Reshaping a nanobody against the autoproteolytic subunit of DNA polymerase V

Our target was the autoproteolytic subunit of translesion DNA polymerase V from Pseudomonadota: MVQGTVRAGFPSPADDFSVKRHDLNELLITHPSATFFWRVRGTSMLAAGIADGDILVVNRALVPHHGDIVVAEVDNDFTVKYLHKRAGRVKLRAADPTFPDIVFEDAEAQRLVVVGVVTSTIKRFR

We began with this 113-residue nanobody: QVQLQESGGGLVQAGGSLRLSCAASGNTRSTRRMGWYRQAPGKEREFVAAIEWDGSADYADSVKGRFTISRDNAKNTVYLQMNSLKPEDTAVYYCASISYGYWGQGTQVTVSS

Predicted structure:
Amino acid sequence: MVQGTVRAGFPSPADDFSVKRHDLNELLITHPSATFFWRVRGTSMLAAGIADGDILVVNRALVPHHGDIVVAEVDNDFTVKYLHKRAGRVKLRAADPTFPDIVFEDAEAQRLVVVGVVTSTIKRFR
Amino acid sequence: QVQLQESGGGLVQAGGSLRLSCAASGNTRSTRRMGWYRQAPGKEREFVAAIEWDGSADYADSVKGRFTISRDNAKNTVYLQMNSLKPEDTAVYYCASISYGYWGQGTQVTVSS
Repeated sequence: MVQGTVRAGFPSPADDFSVKRHDLNELLITHPSATFFWRVRGTSMLAAGIADGDILVVNRALVPHHGDIVVAEVDNDFTVKYLHKRAGRVKLRAADPTFPDIVFEDAEAQRLVVVGVVTSTIKRFR
Repeated sequence: QVQLQESGGGLVQAGGSLRLSCAASGNTRSTRRMGWYRQAPGKEREFVAAIEWDGSADYADSVKGRFTISRDNAKNTVYLQMNSLKPEDTAVYYCASISYGYWGQGTQVTVSS
């Protein structure tokens, strides 16, 4: 991992950077045996910085809370959404308001299975 | 709705063993992935172990080789066998339904030197 910052203005030759070899697993993964990588399809979370083709770092050792971004299974389909879990009410919400909420009434709450909590994304430009 | 009841905590000497139980009420989807977590005084709650419905288990590095998570699906119960206990294992231990994001009330484990 590069130690230091990248300035928005004029880059300085070499002396602005200290390049050391780092292990991304140490940066991104707190629990390797419970961590999964998921490729995103779709745009419902774009406003949260999660674009089609991004890779999600998913931690299955975390217990999901209200407001987390989760990978969830609903009726044998997987989706990435905000988890809304308040006042006995459970729903999955996209970052894009044009997508409908997936609401789970009391009897239907069992249709939702949280696979894991999204802790970061990996965005590739090349 | 899931209800989780922990039991089996107590006081034990270093090097000893305890077995924790977590009885879950609710359907099988709500207990598909279950876990044990612990919180020592003044510290954040930390992951200890998790188990899938099929018995596949994950462990924190600090407990590997000493703790074993298991489950009895007919009884809807998850167990944590804790061997070779150390004073550093002293904490309140919580069962959780990771699948649904619910916590049990916790059971105290105290390991004396």

The site took in target strand residues such as E73, K85, V113 and V114, and loops around A34, R60 to H65, and Q110. Numbering runs sequentially along each chain, without an antibody scheme. All structures and binding effects here were computed, and none has been tested at the bench.

We started in CDR1 with R29→G, at an arginine that only grazed the target's Q110. This candidate was predicted to match the starting design in binding. Glycine grazed Q110 too, so the long side chain had probably contributed little. We kept the original.

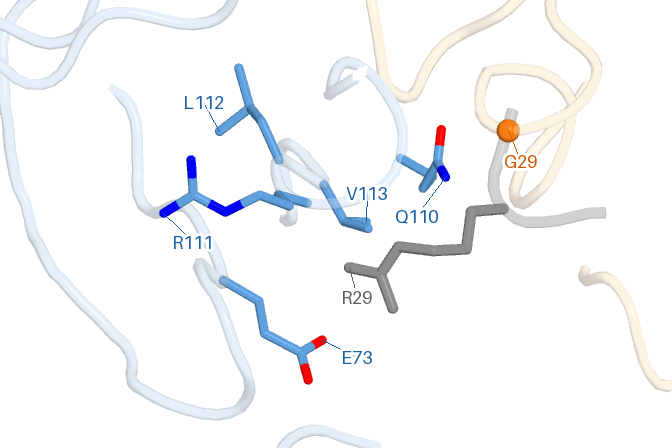
R29→G near target Q110 and R111, with the old side chain gray, the new one orange and target residues blue. These views use one predicted model apiece and draw its polar contacts as dashes; only those that persist from model to model count as bonds in the text.

In CDR3, I98→W replaced an isoleucine in faint contact with the target's R60, L62, V63, P64 and V114. Our model estimated that the swap greatly diminished binding. The candidate could not be placed reliably, perhaps because the indole ring needed more room than this spot offered.

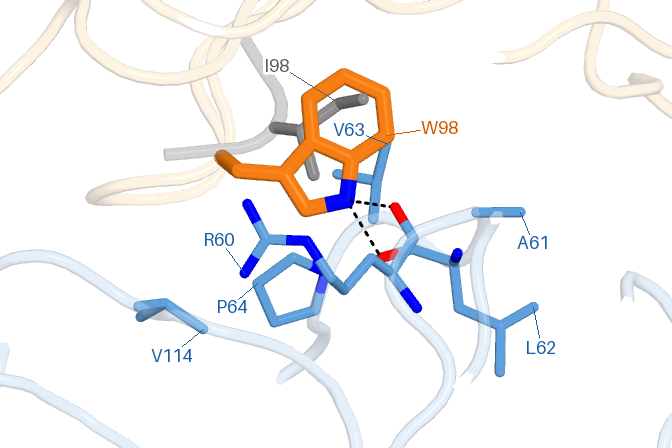
I98→W beside target R60 to P64 and V114.

G101→I changed a CDR3 glycine whose backbone hydrogen-bonded to the target's K85. Predicted binding deteriorated, and no dependable binding arrangement emerged. A branched side chain may have crowded the target or restricted the shape of the loop.

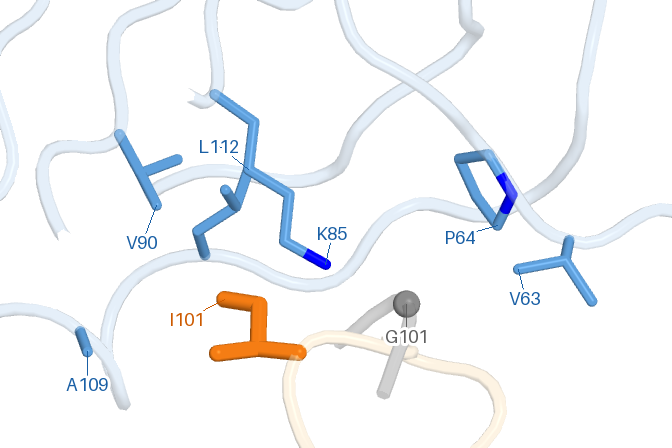
G101→I near target V63, P64 and K85.

Next came R32→Q in CDR1, where the arginine formed a salt bridge with the target's E73 and lay against V113. This candidate was predicted to underperform the best design so far, still the original. Glutamine held no lasting contact, presumably lacking both the charge and the reach.

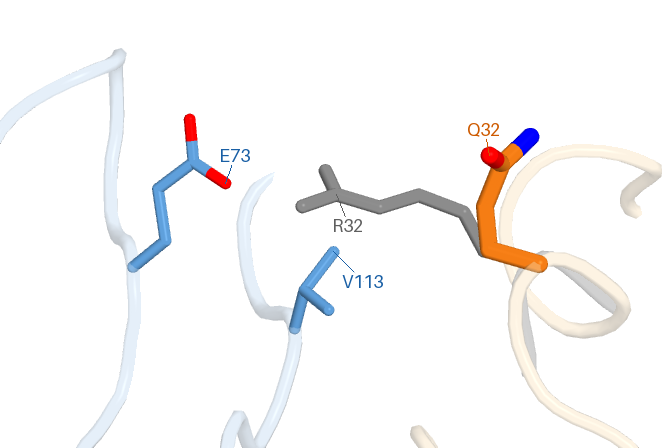
R32→Q with target E73 and V113.

R33→Y altered the neighboring arginine, which rested against the target's R60 and hydrogen-bonded to its backbone, with the positive charges close together. Our model estimated that this boosted binding, and we carried it forward. Tyrosine kept both interactions, and likely helped by removing the repulsion. Elsewhere, binder N27 reached target E108, and binder D58 and Y59 engaged A34 and S33, while some contacts with target K85, V113 and V114 were lost.

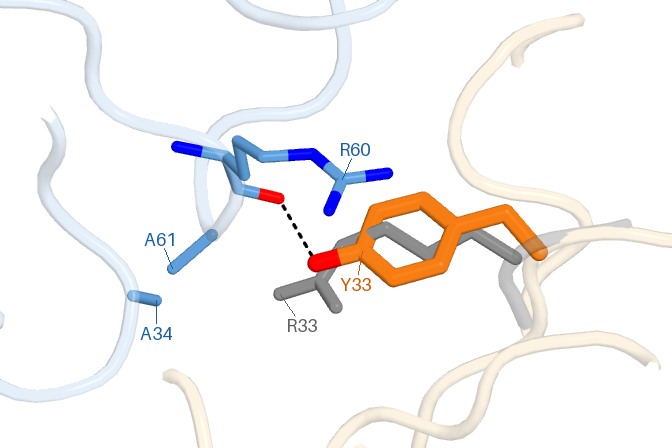
R33→Y beside target A34, R60 and A61.

We then tried R29→Q/D58→T/S99→I. By now R29 hydrogen-bonded to the backbone of target E108, near the like-charged R111. In CDR2, D58 touched target S33 and A34, and in CDR3, S99 hydrogen-bonded to the target's V114 backbone. Modeled binding declined. Glutamine only brushed E108, threonine kept the aspartate's partners, and isoleucine lay against V113 and V114. The lost hydrogen bonds may have mattered, but no swap could be singled out.

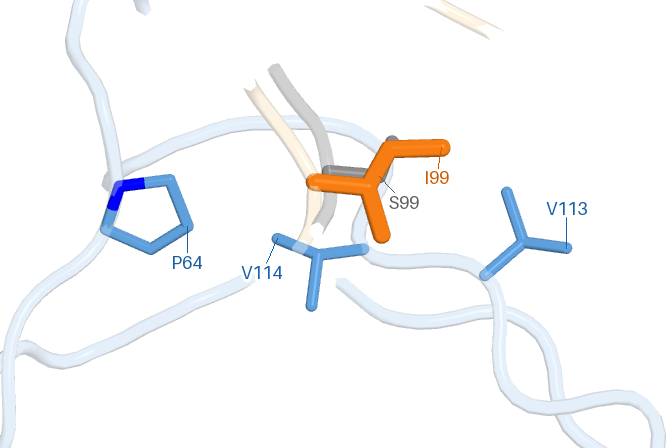
S99→I near target P64, V113 and V114.

Y100→F removed the hydroxyl from a CDR3 tyrosine that touched target E108 and hydrogen-bonded to the L112 backbone, while its own backbone bonded to K85. The candidate was predicted to bind about as well as the best design so far. Phenylalanine kept the K85 bond and settled against Q110 and V113, perhaps offsetting what was lost. Tyrosine stayed.

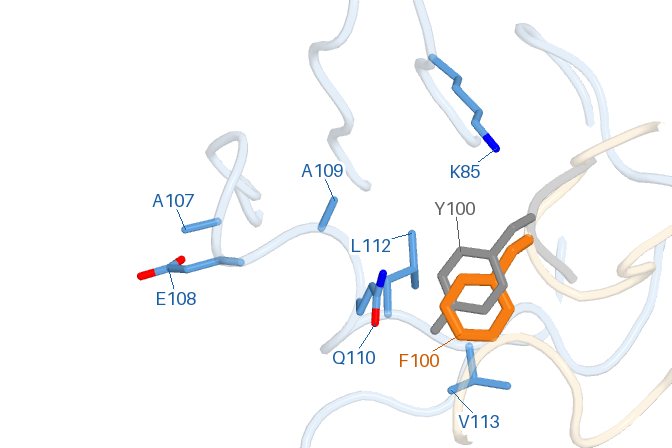
Y100→F among target K85, E108, Q110, L112 and V113.

D58→F put an aromatic ring in place of the aspartate beside target S33 and A34. By our model's estimate, binding rose, and this became the best design so far. Phenylalanine retained those neighbors and also reached the target's F36. A nonpolar side chain probably suited this patch better than a charged one, which is costly to shield from water.

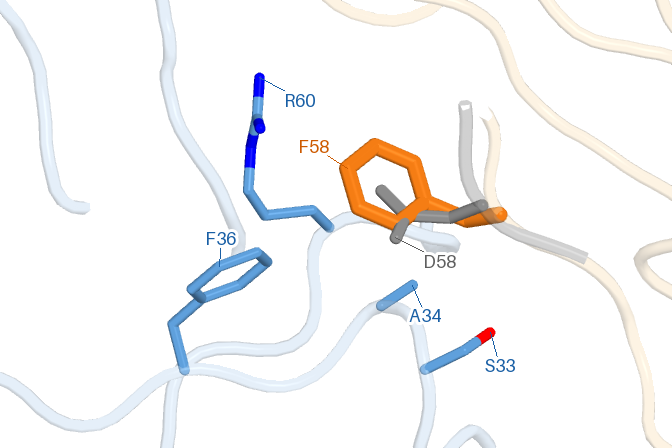
D58→F with target S33, A34 and F36.

Y33→W enlarged the ring that leaned on target R60 and hydrogen-bonded to its backbone. Predicted binding deteriorated sharply. Tryptophan made the same contacts, so these did not explain the drop. Other binder residues shifted from target E108 toward Q110, hinting that the larger ring had changed how the nanobody sat.

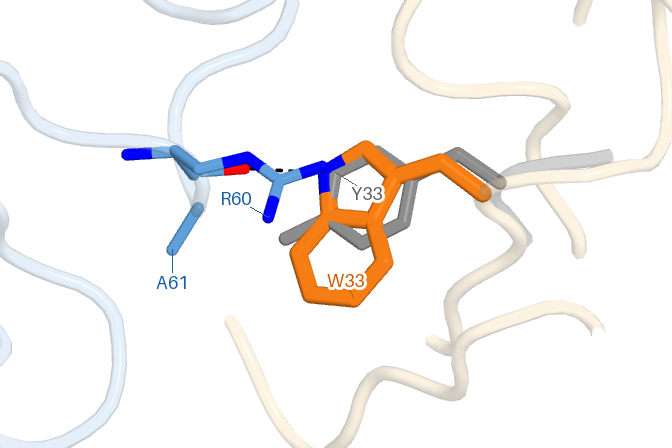
Y33→W beside target R60 and A61.

R29→S/S99→R/Y100→T changed residues that hydrogen-bonded to the target backbone at E108, V114 and L112, respectively. This candidate was predicted to fall far below the best design so far, and its position on the target was uncertain. Losing the tyrosine ring or putting arginine beside the target's valines could have been responsible, though the swaps were not separated.

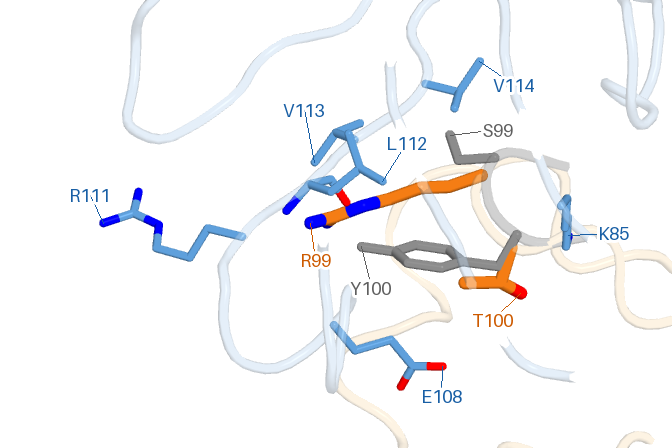
S99→R and Y100→T laid onto the earlier design's pose, near target K85, L112, V113 and V114.

In N27→S/E52→R/G101→R, the asparagine had hydrogen-bonded to target E108, the CDR2 glutamate had formed a salt bridge with R60, and the glycine had skimmed V63 and K85. Our model estimated a large loss of binding and found no convincing placement. The new arginines would have faced the target's R60 and K85, making repulsion a plausible cause, though untested on its own.

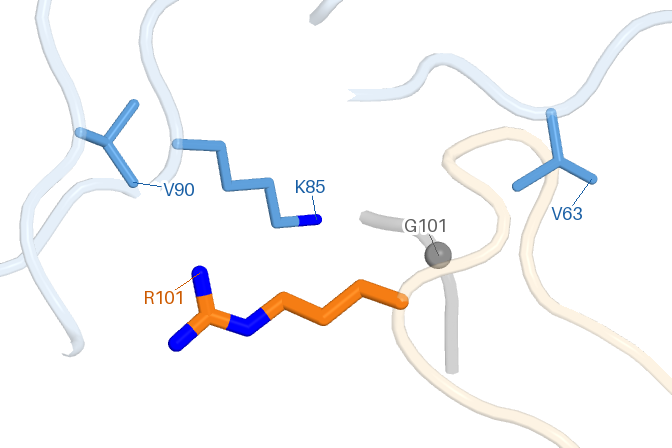
G101→R laid onto the earlier design's pose, near target V63, K85 and V90.

Y33→P/Y100→A/Y102→N replaced the tyrosine against target R60, the one spanning K85, E108 and L112, and another in CDR3 that hydrogen-bonded to E108. Computed binding fell steeply. Proline and asparagine made no persistent contact, and alanine kept only its backbone bond to K85. Removing so much aromatic surface together probably left too little against the target.

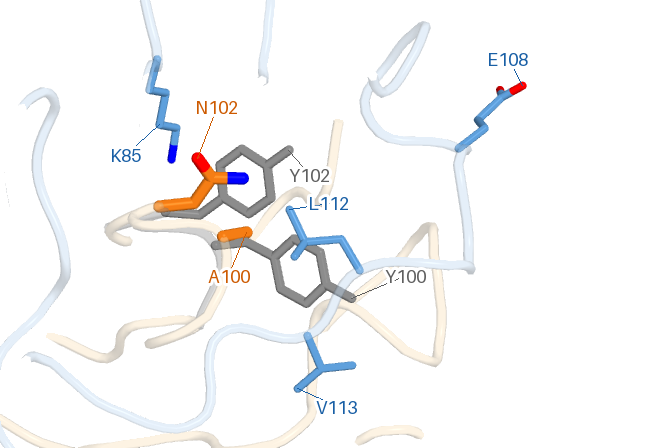
Y100→A and Y102→N near target K85, E108, L112 and V113.

R29→Y/Y33→R/G101→S changed the arginine bonded to target E108, the tyrosine on R60, and the glycine close to V63 and K85. The candidate was predicted to bind far more weakly than the best design so far. Y29 touched target Q110, while R33 and S101 hydrogen-bonded to the backbones of V115 and P64. However, R33 again placed a positive charge beside R60, and binder F58 lost target F36. The returning repulsion likely contributed, along with any cost of replacing glycine.

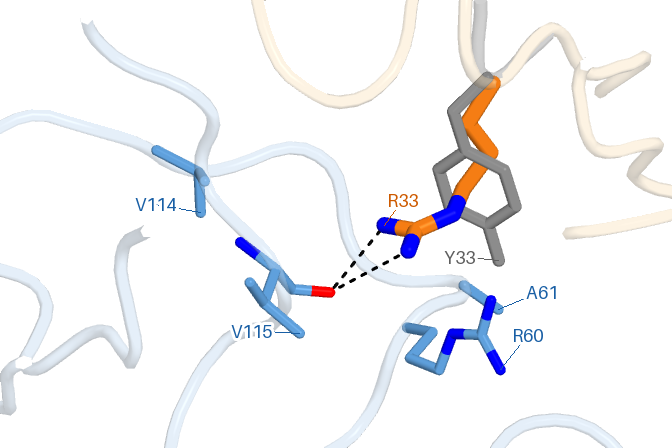
Y33→R with target R60, A61, V114 and V115.

We next tested R29→F/F58→I/Y102→D. The arginine bonded to target E108 near the positive R111, the phenylalanine touched S33, A34 and F36, and the tyrosine bonded to E108. Our model estimated that binding increased, and all three swaps went forward.

The nanobody shifted on the target. F29 lay against R111 and V113, I58 touched only A34, and D102 formed a salt bridge with K85. Binder R32 regained E73 and V113, and binder N27 moved from E108 to the Q110 backbone. Better charge matching was a reasonable explanation, but the gain belonged to the set as a whole.

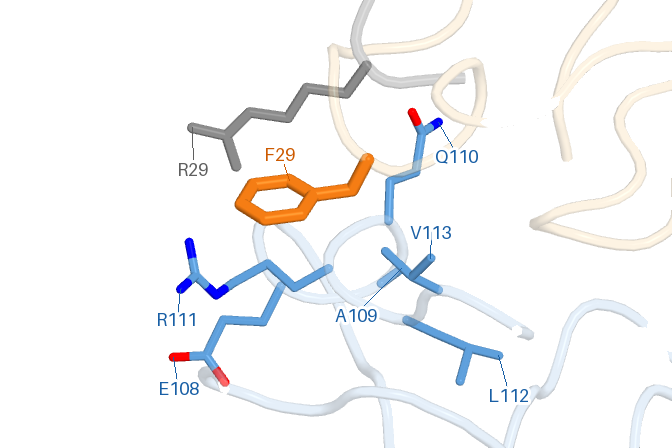
R29→F near target E108, Q110, R111 and V113.

On this new background, G101→N replaced a glycine in light contact with target V63, P64 and K85. Expected binding worsened greatly. Asparagine pressed against V63, while binder N27, F29 and Y37 lost contacts with target Q110, V113 and A61, despite some gains elsewhere. As with isoleucine, a side chain here seemed to interfere with the fit.

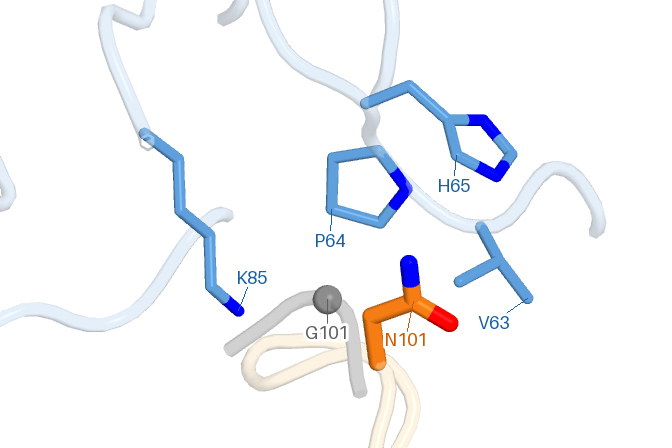
G101→N beside target V63, P64, H65 and K85.

We revisited Y100→F, with the tyrosine now nestled against target V90, Q110 and L112 and its backbone still bonded to K85. This candidate was predicted to trail the best design so far by a wide margin. Phenylalanine kept only the K85 bond, and binder S99 lost its backbone pairing with target V114. The swap had been neutral earlier, so the shifted arrangement apparently depended more on tyrosine, although no hydrogen bond from the hydroxyl explained why.

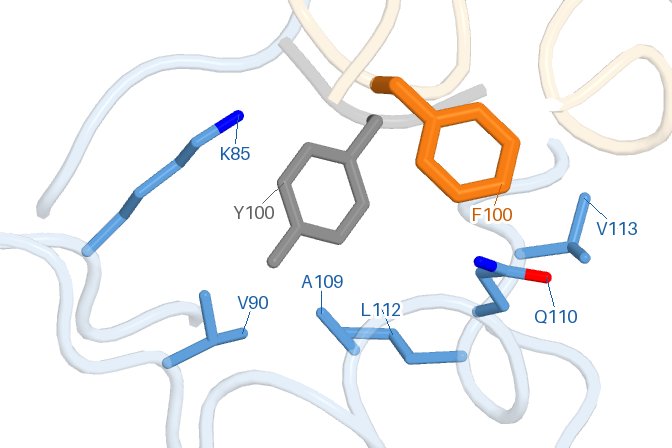
Y100→F among target K85, V90, Q110 and L112.

S30→G trimmed a CDR1 serine that scarcely touched target Q110. Our model estimated that binding dropped substantially. Glycine had no stable contact, and binder N27 and Y100 both lost their hold on Q110. Serine may have steadied the loop in a way that the more flexible glycine could not.

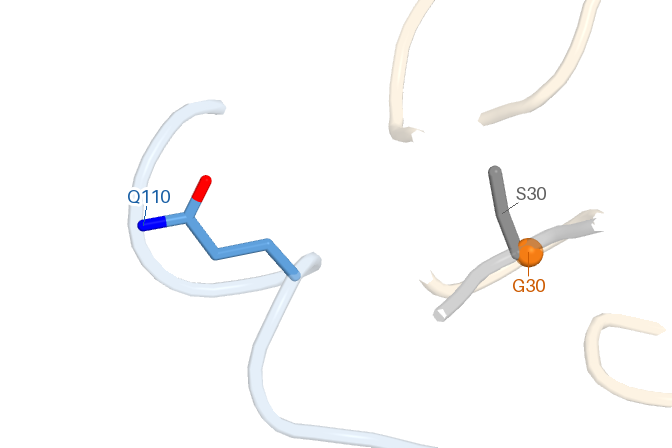
S30→G near target Q110.

Y33→Q exchanged the tyrosine resting on target R60, and bonded to its backbone, for a flexible amide. Predicted binding deteriorated markedly, and the model could not settle on a placement. Glutamine is uncharged too, so avoiding repulsion was apparently not enough, and the tyrosine's shape probably mattered.

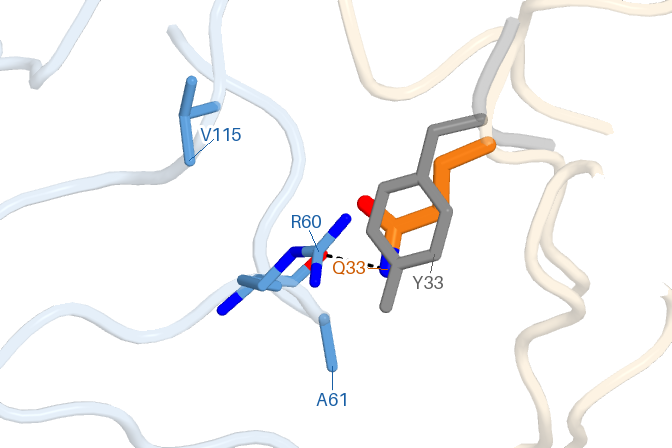
Y33→Q near target R60, A61 and V115.

The best design overall carried R29→F/R33→Y/D58→I/Y102→D and was predicted to bind far better than the start, through a confidently modeled interface: QVQLQESGGGLVQAGGSLRLSCAASGNTFSTRYMGWYRQAPGKEREFVAAIEWDGSAIYADSVKGRFTISRDNAKNTVYLQMNSLKPEDTAVYYCASISYGDWGQGTQVTVSS

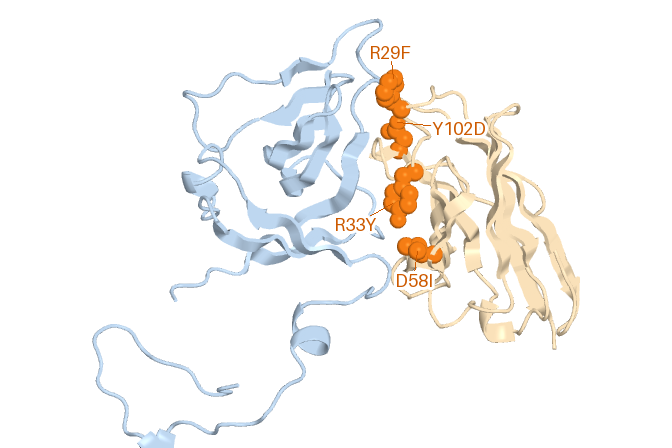
The whole final complex, with the target pale blue, the binder pale orange and side chains that differ from the start as orange spheres.

So what did this target want? The predictions favored complementary charges, with binder R32 facing target E73, E52 facing R60, and D102 facing K85, though only R32 was tested alone. They favored tyrosine at binder position 33 against target R60, over arginine, tryptophan or glutamine. They also leaned toward a nonpolar residue at 58 beside target A34, and phenylalanine at 29 against R111 and V113, the latter supported only in combination.

In CDR3, the models favored Y100 against target V90, Q110 and L112, with S99 pairing backbone to backbone with V114. Framework residues Y37, F47 and W103, never varied, supplied aromatic surface around target H31, A61 and V63. The predictions argued against positive charge beside target R60, a bulky ring at binder position 98, glycine at 30 and the side chains tried at 101. They also cautioned that a swap tolerated in one arrangement could be costly once the nanobody had shifted.